A binder at this site has to solve a mixed chemical problem: an exposed strand offers backbone hydrogen bonds, and beside it lies a hydrophobic patch rimmed with lysines. The target was a probable nicotinate-nucleotide adenylyltransferase from Pseudomonadota.

Target sequence: MRVGLLGGSFNPPHQGHVYISDLAIKKLVLDQVWWIATKQNPLKEAKIYEGYVSRLQKCEKLIWNHSRLKIHHFDEIHTEKLIKKLKAKYKNIEFFWIMGADNLESFHRWKNFKKLISMIHIAIFAREKFLLKIKKFPAWNFIKQGKYSIFFTKNFDISSSKIRKNLHE

Starting minibinder, 66 residues: QEKSEEEVIKAFGDYFKERNIEDLDINNKKEYSGLIKFLAEMARKTKDPELKKLYLELALFVKELA

Backbone model:
């Protein structure tokens, strides 16, 4: 069984998350993609940032009739520890970490990122604006030595930040 | 420099548009051989040294991933 892991704040979840999930299923021949919403909010403005439970409910509404997308709740804030626990619990599942190229820029700042890269296939989905930047990201020199995939996609101009901005204007 | 990067990004987007391509698996040489040829041709045509460098860098990056 082959499972993709899509981490994010999902604040709010949107069709871009569904699009990347579907593309990952097709390109990596995945059985499922698990959405893993973070409990911590990098934005500290409580008024514009919805609670964890509300974000999960919006994810469920968005994907309720999708047979291959699932929401998985984990009480772990560090991705390296999360993946270690998942691999120990589900020994018959091959996991793939799904990320956008925009998250790759800061990936080297993730706790134990080198260990994380060594234990999971990193699948990078790059919109065209990241085409010239991937090789310059600090984590790239470590990712290229392990298991990885890169998919260039057409520019998909929907993000949680844009949706939140529109709600306040 | 920023303007040159925007031009390369636009050319890449136009490559997708002209061929009705939704995505490319950079790790699959058969899916992206046309892209490498396109980038090399763009590098050959331009007289701007910065654009030429960017097109060549990108073509080499795509080729390295195979």
């Amino acid at each position: 069984m082959r499972v993709g892991l899509l981490g994010g704040s999902f604040n709010p979840p949107h069709q871009g998350h569904v699009y990347i999930s579907d593309l990952a299923i097709k390109k990596l021949v995945l059985d499922q993609v698990w959405w893993i919403a973070t409990k911590q909010n990098p934005l500290k403005e409580a008024k514009i940032y919805e609670g964890y439970v509300s974000r999960l409910q919006k994810c469920e509404k968005l994907i309720w009739n999708h047979s291959r997308l699932k929401i998985h709740h984990f009480d772990e804030i560090h991705t390296e520890k999360l993946i270690k626990k998942l691999k120990a619990k589900y020994k018959n599942i091959e996991f793939f970490w799904i990320m956008g190229a925009d998250n790759l820029e800061s990936f080297h700042r993730w706790k134990n990122f080198k260990k994380l890269i060594s234990m999971i296939h990193i699948a990078i989905f790059a919109r065209e604006k990241f085409l010239l930047k991937i090789k310059k990201f600090p984590a790239w020199n470590f990712i290229k030595q392990g298991k990885y995939s890169i998919f260039f996609t057409k520019n998909f101009d929907i993000s949680s930040s844009k949706i939140r901005k529109n709600l306040h204007e | 420099q920023e303007k040159s990067e925007e031009e390369v990004i636009k050319a890449f987007g136009d490559y997708f548009k002209e061929r009705n391509i939704e995505d490319l698996d950079i790790n699959n040489k058969k899916e992206y051989s046309g892209l490498i040829k396109f980038l090399a041709e763009m590098a050959r045509k331009t007289k701007d040294p910065e654009l030429k460098k960017l097109y060549l860098e990108l073509a080499l990056f795509v080729k390295e991933l195979a």

The structures and binding effects described here are a prediction model's plausible guesses, and none was measured.

The starting binder paired a short strand with the target's strand and laid two helices against the patch. Each trial mutated the best binder so far, called the reference.

## Trial 1: positions 5, 24 and 61

The mutations were glutamate 5 to aspartate, leucine 24 to isoleucine and phenylalanine 61 to tyrosine. On the target, Glu5 had salt-bridged Lys136, Leu24 had paired with Phe152's backbone, and Phe61 had touched Ile134, Lys135 and Trp140. Predicted binding was essentially unchanged. Ile24 kept the pairing, while Tyr61's new hydrogen bonds to the target backbone may have offset the lost salt bridge.

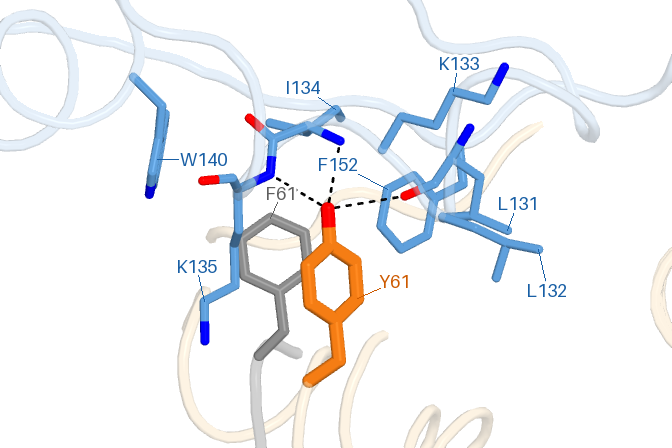
Phenylalanine 61 (gray) to tyrosine (orange), with target residues including Leu131, Ile134 and Lys135 (blue). Here and below, any dashes link polar atoms that lie close in one sampled model; the text counts only contacts that most of the models share.

## Trial 2: position 61

Mutating phenylalanine 61 to tryptophan enlarged the ring facing target Ile134, Lys135 and Trp140. Predicted affinity rose, and this became the reference. Trp61 traded target Trp140 for Ile150 and Phe152, probably bridging the target's helix and strand better.

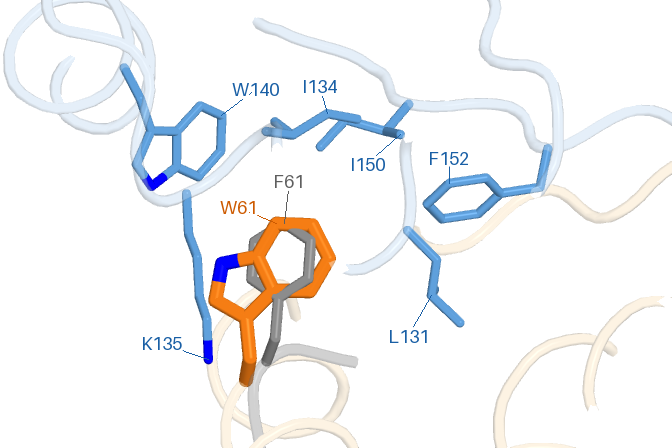
Phenylalanine 61 to tryptophan, with target Ile134, Trp140, Ile150 and Phe152.

## Trial 3: positions 26 and 66

Isoleucine 26 to methionine came with alanine 66 to glutamine. Ile26 had paired with target Ile150's backbone and rested against Ile150 and Phe152; Ala66 had no lasting contact. Predicted binding improved greatly, and both mutations were kept. Met26 retained the same partners and Gln66 gained none. Flexible methionine may fit better, but the contacts did not explain the gain or assign it to either mutation.

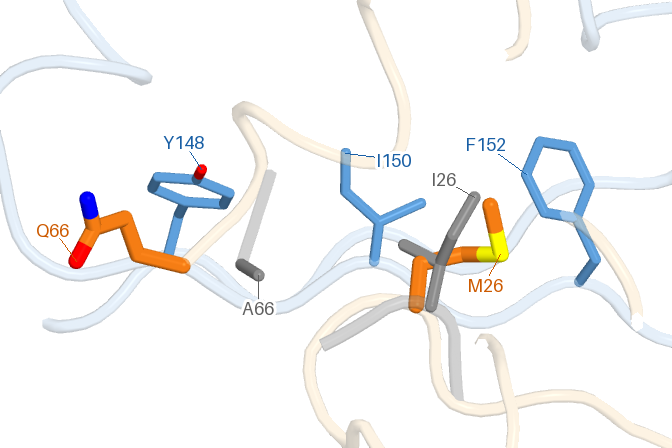
Isoleucine 26 to methionine and alanine 66 to glutamine, with target Tyr148, Ile150 and Phe152.

## Trial 4: position 27

Asparagine 27 to glycine replaced a residue that touched target Ser149 and hydrogen-bonded to Ile150's backbone. Predicted affinity held about level, and the reference stayed. Gly27 only grazed target Ile150, suggesting that the asparagine's contacts were dispensable.

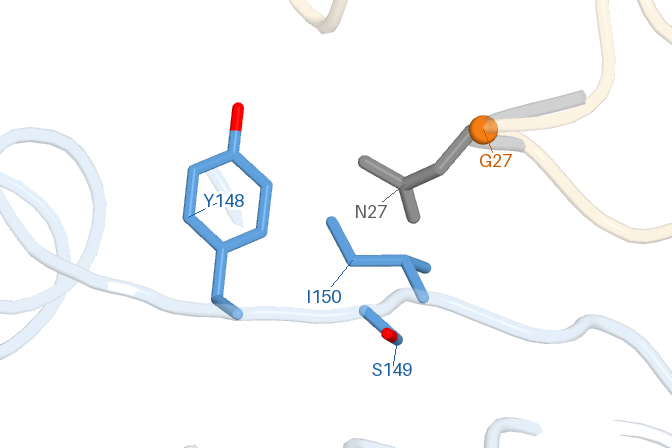
Asparagine 27 to glycine, with target Tyr148, Ser149 and Ile150.

## Trial 5: positions 5, 23 and 27

This trial changed glutamate 5 to glutamine, aspartate 23 to leucine and asparagine 27 to valine. The acids had salt-bridged target Lys136 and Lys27, respectively, and the asparagine had bonded to target Ile150. The set was computed to be highly unfavorable. The binder could not be placed reliably, so blaming the lost charges remains conjecture.

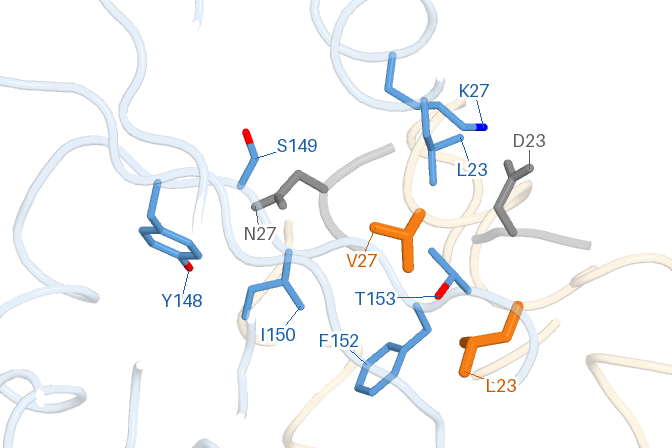
Aspartate 23 to leucine and asparagine 27 to valine, overlaid on the earlier pose with target Lys27 and Ile150.

## Trial 6: positions 16, 31 and 65

The mutations were phenylalanine 16 to tyrosine, glutamate 31 to aspartate and leucine 65 to aspartate. On the target, Phe16 had touched Phe152, Glu31 had salt-bridged Lys27, and Leu65 had nestled among Trp140, Tyr148 and Ile150. Predicted affinity fell sharply. Tyr16 and Asp65 gained hydrogen bonds, but Asp31 lost the salt bridge. That loss, and stripping water from Asp65 among hydrophobic neighbors, may both have been costly.

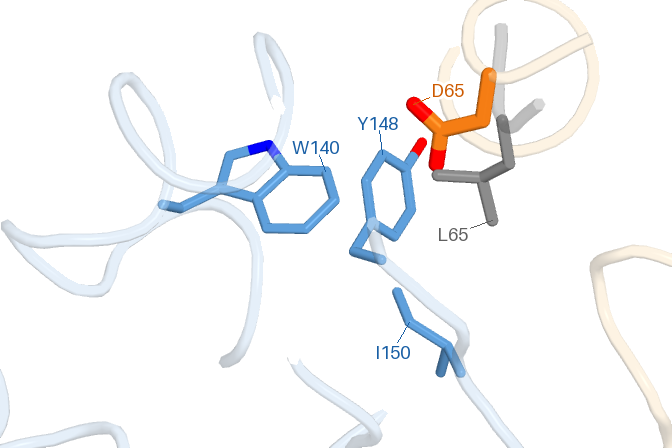
Leucine 65 to aspartate, with target Trp140, Tyr148 and Ile150.

## Trial 7: positions 13 and 22

Glycine 13 to tyrosine accompanied glutamate 22 to lysine. Gly13 had brushed target Glu128, and Glu22 had paired with target Lys154's backbone. These were predicted to weaken binding greatly. Tyr13 reached target Glu128 and Phe152, neighboring helix contacts shifted, and Lys22 lost the pairing. Crowding and repulsion between lysines were both plausible causes.

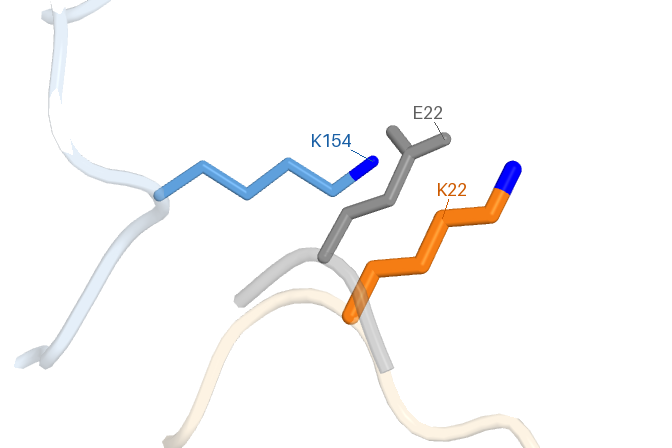
Glutamate 22 to lysine, with target Lys154.

## Trial 8: position 24

Leucine 24 to alanine shortened a residue whose backbone paired with target Phe152. Predicted binding was reduced. The pairing survived, but binder Phe16 lost target Phe152, and binder Glu22 lost its backbone bond. Leucine probably supported the binder's own shape.

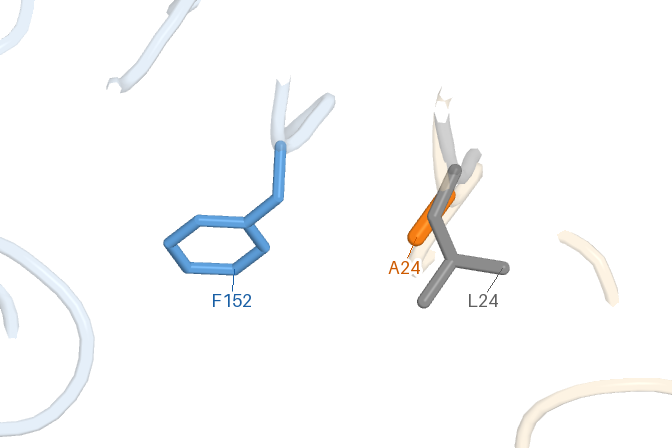
Leucine 24 to alanine, with target Phe152.

## Trial 9: positions 21, 23 and 57

This trial changed isoleucine 21 to leucine, aspartate 23 to tyrosine and glutamate 57 to aspartate. Asp23 had touched target Leu23 and Thr153 and salt-bridged Lys27; the others had little or no contact. Predicted affinity rose, and all three entered the reference. Tyr23 lay against the same target residues, while binder Asp25 took over the salt bridge. This rearrangement may have helped, although no mutation was tested alone.

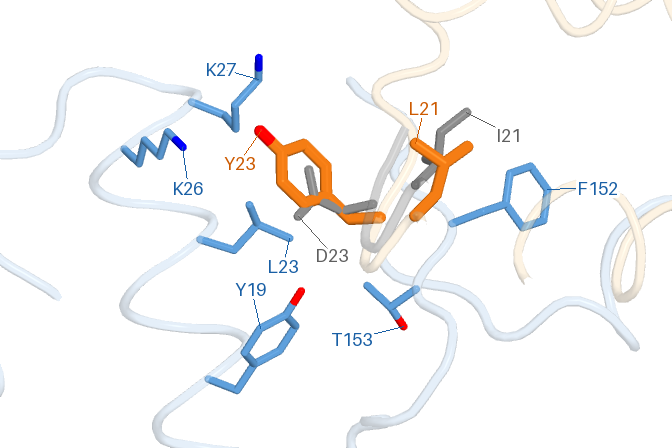
Aspartate 23 to tyrosine and isoleucine 21 to leucine, with target Leu23, Lys27 and Thr153.

## Trial 10: positions 8 and 16

Valine 8 to tryptophan joined phenylalanine 16 to leucine. Val8 had touched target Leu132, and Phe16 target Phe152 and Lys154. The pair was predicted to impair binding severely. Leu16 kept only Lys154. Trp8 reached target Leu131, which binder Phe12 lost, and salt bridges broke, suggesting that the large ring displaced its neighbors.

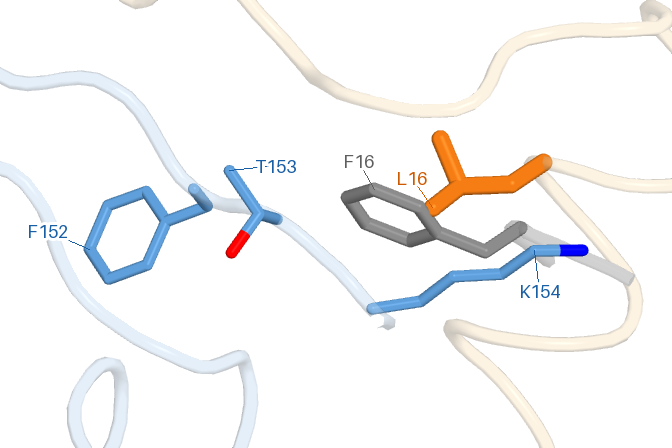
Phenylalanine 16 to leucine, with target Phe152, Thr153 and Lys154.

## Trial 11: positions 12, 13 and 28

The mutations were phenylalanine 12 to valine, glycine 13 to valine and asparagine 28 to aspartate. Phe12 had covered target Glu128, Leu131 and Phe152; the others merely skimmed the target. Predicted affinity fell. Val12 kept only Leu131, Val13 met Glu128, and Asp28 made no lasting contact. Losing the ring's reach was a likely cause.

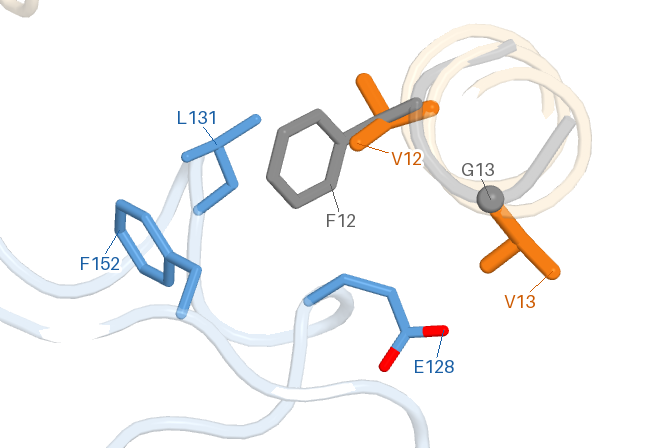
Phenylalanine 12 to valine and glycine 13 to valine, with target Glu128, Leu131 and Phe152.

## Trial 12: positions 12 and 54

Phenylalanine 12 to valine again removed the ring over target Glu128, Leu131 and Phe152, now alongside leucine 54 to threonine at a position without steady contact. This was computed to be unfavorable. Thr54 reached target Leu132, but Val12 again kept only Leu131. The repetition implicated valine without isolating it.

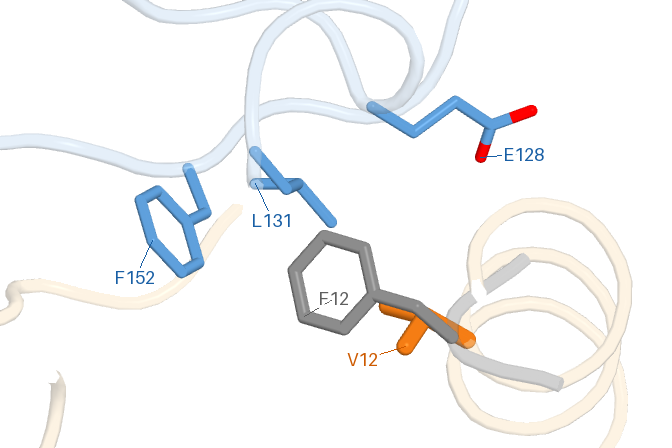
Phenylalanine 12 to valine, with target Glu128, Leu131 and Phe152.

## Trial 13: positions 22 and 65

Glutamate 22 to leucine came with leucine 65 to asparagine. Glu22 had paired with target Lys154, and Leu65 had touched target Trp140, Tyr148 and Ile150. Predicted binding was reduced. Leu22 kept the backbone pairing; Asn65 hydrogen-bonded to Tyr148 but lost Ile150. Poorer hydrophobic packing or the missing negative charge could have been responsible.

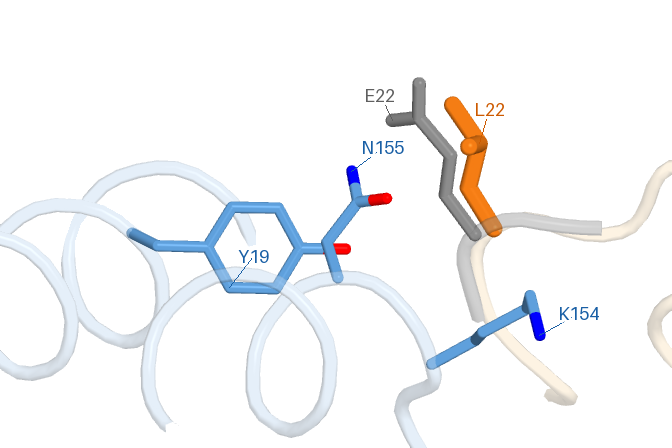
Glutamate 22 to leucine, with target Tyr19, Lys154 and Asn155.

## Trial 14: positions 16 and 23

This trial changed phenylalanine 16 to methionine and tyrosine 23 to aspartate. On the target, Phe16 had touched Phe152 and Lys154, and Tyr23 had touched Leu23, Lys27 and Thr153. Predicted affinity hardly moved, and the reference stayed. Met16 kept only Lys154, while Asp23 reclaimed the salt bridge from binder Asp25. Tyrosine therefore seemed inessential.

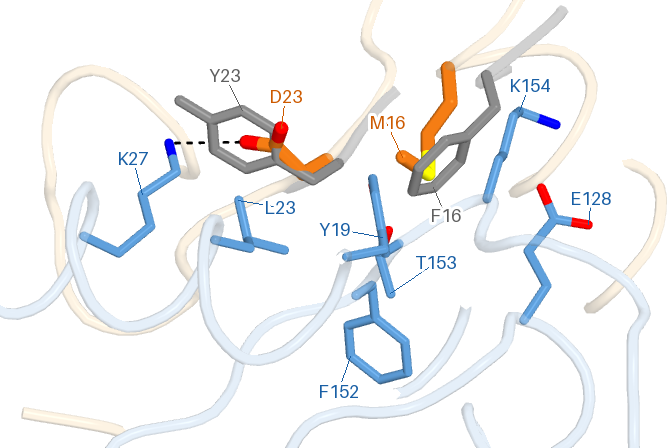
Tyrosine 23 to aspartate and phenylalanine 16 to methionine, with target Lys27, Phe152 and Lys154.

## Trial 15: positions 12 and 26

Phenylalanine 12 to tyrosine accompanied methionine 26 to asparagine. On the target, Phe12 had touched Glu128, Leu131 and Phe152, and Met26 had engaged Ile150 and Phe152. Predicted affinity fell steeply. Tyr12 lost only Glu128, whereas Asn26 and neighboring binder Asn27 lost their steady contacts. A polar residue probably loosened this end of the strand pairing.

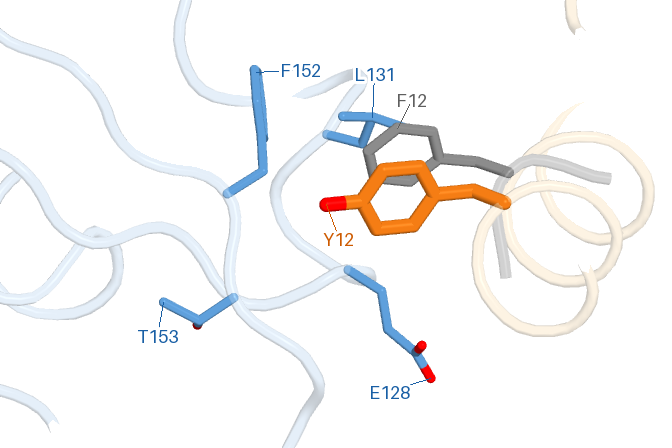
Phenylalanine 12 to tyrosine, with target Glu128, Leu131 and Phe152.

## Trial 16: positions 8 and 27

Valine 8 to isoleucine joined asparagine 27 to tyrosine. Val8 had touched target Leu132, and Asn27 target Ser149 and Ile150. These were predicted to weaken binding greatly, and no reliable complex emerged. Since glycine was tolerated at 27 while variants carrying valine or tyrosine were not, branched or bulky hydrophobic groups may fit poorly there.

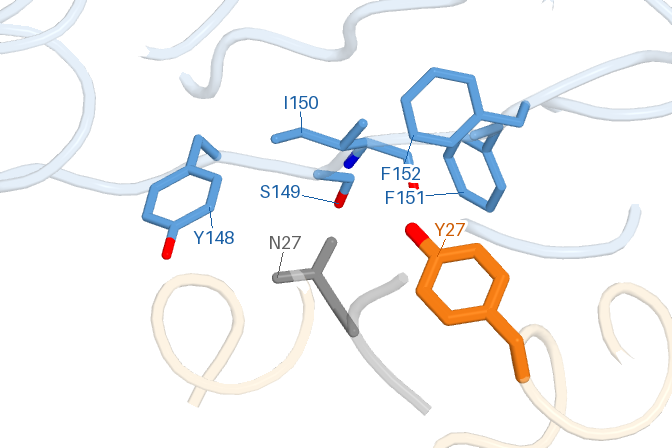
Asparagine 27 to tyrosine, overlaid on the earlier pose with target Ser149, Ile150 and Phe151.

## Trial 17: positions 8 and 16

The mutations were valine 8 to leucine and phenylalanine 16 to leucine. Val8 had rested on target Leu132, and Phe16 on target Phe152 and Lys154. Predicted binding was about unchanged, leaving the reference in place. Leu8 added target Leu131, while Leu16 lost Phe152. Tolerance of Leu16 here pointed to Trp8 as trial 10's likely problem.

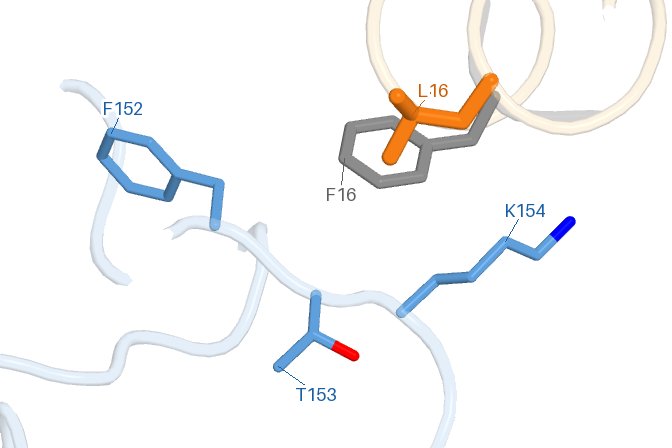
Phenylalanine 16 to leucine, with target Phe152, Thr153 and Lys154.

## What the predictions favored

The best design came from trial 9, with far stronger predicted binding than the start. It carried Leu21, Tyr23, Met26, Asp57, Trp61 and Gln66.

Final sequence: QEKSEEEVIKAFGDYFKERNLEYLDMNNKKEYSGLIKFLAEMARKTKDPELKKLYLDLALWVKELQ

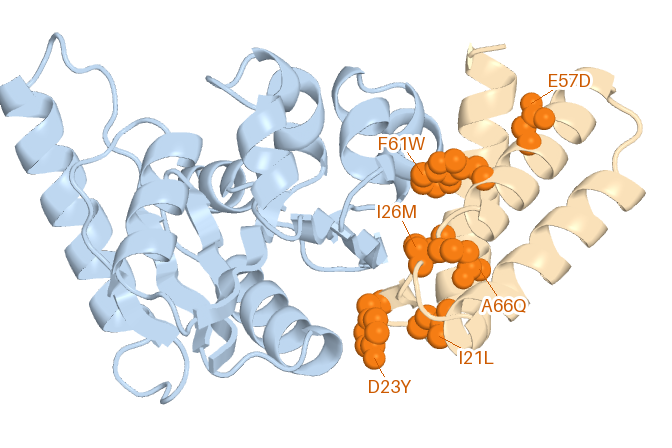
The final complex, with the target pale blue, the binder pale orange and mutated side chains as orange spheres.

The predictions favored backbone pairing from binder positions 22, 24 and 26 to target Lys154, Phe152 and Ile150, with hydrophobic packing alongside. Single mutations supported tryptophan over phenylalanine at 61 and leucine over alanine at 24. Combined mutations suggested phenylalanine at 12, methionine at 26 and leucine at 65. At the rim, binder acids at 5, 25 and 31 met target lysines.

There was latitude at binder position 16 for leucine or methionine, at 23 for aspartate or tyrosine, and at 8 for valine or leucine. On the less certain evidence of combined mutations, the predictions favored avoiding large rings at 8, 13 and 27, loss of the acid at 22, and polar side chains at 26 and 65.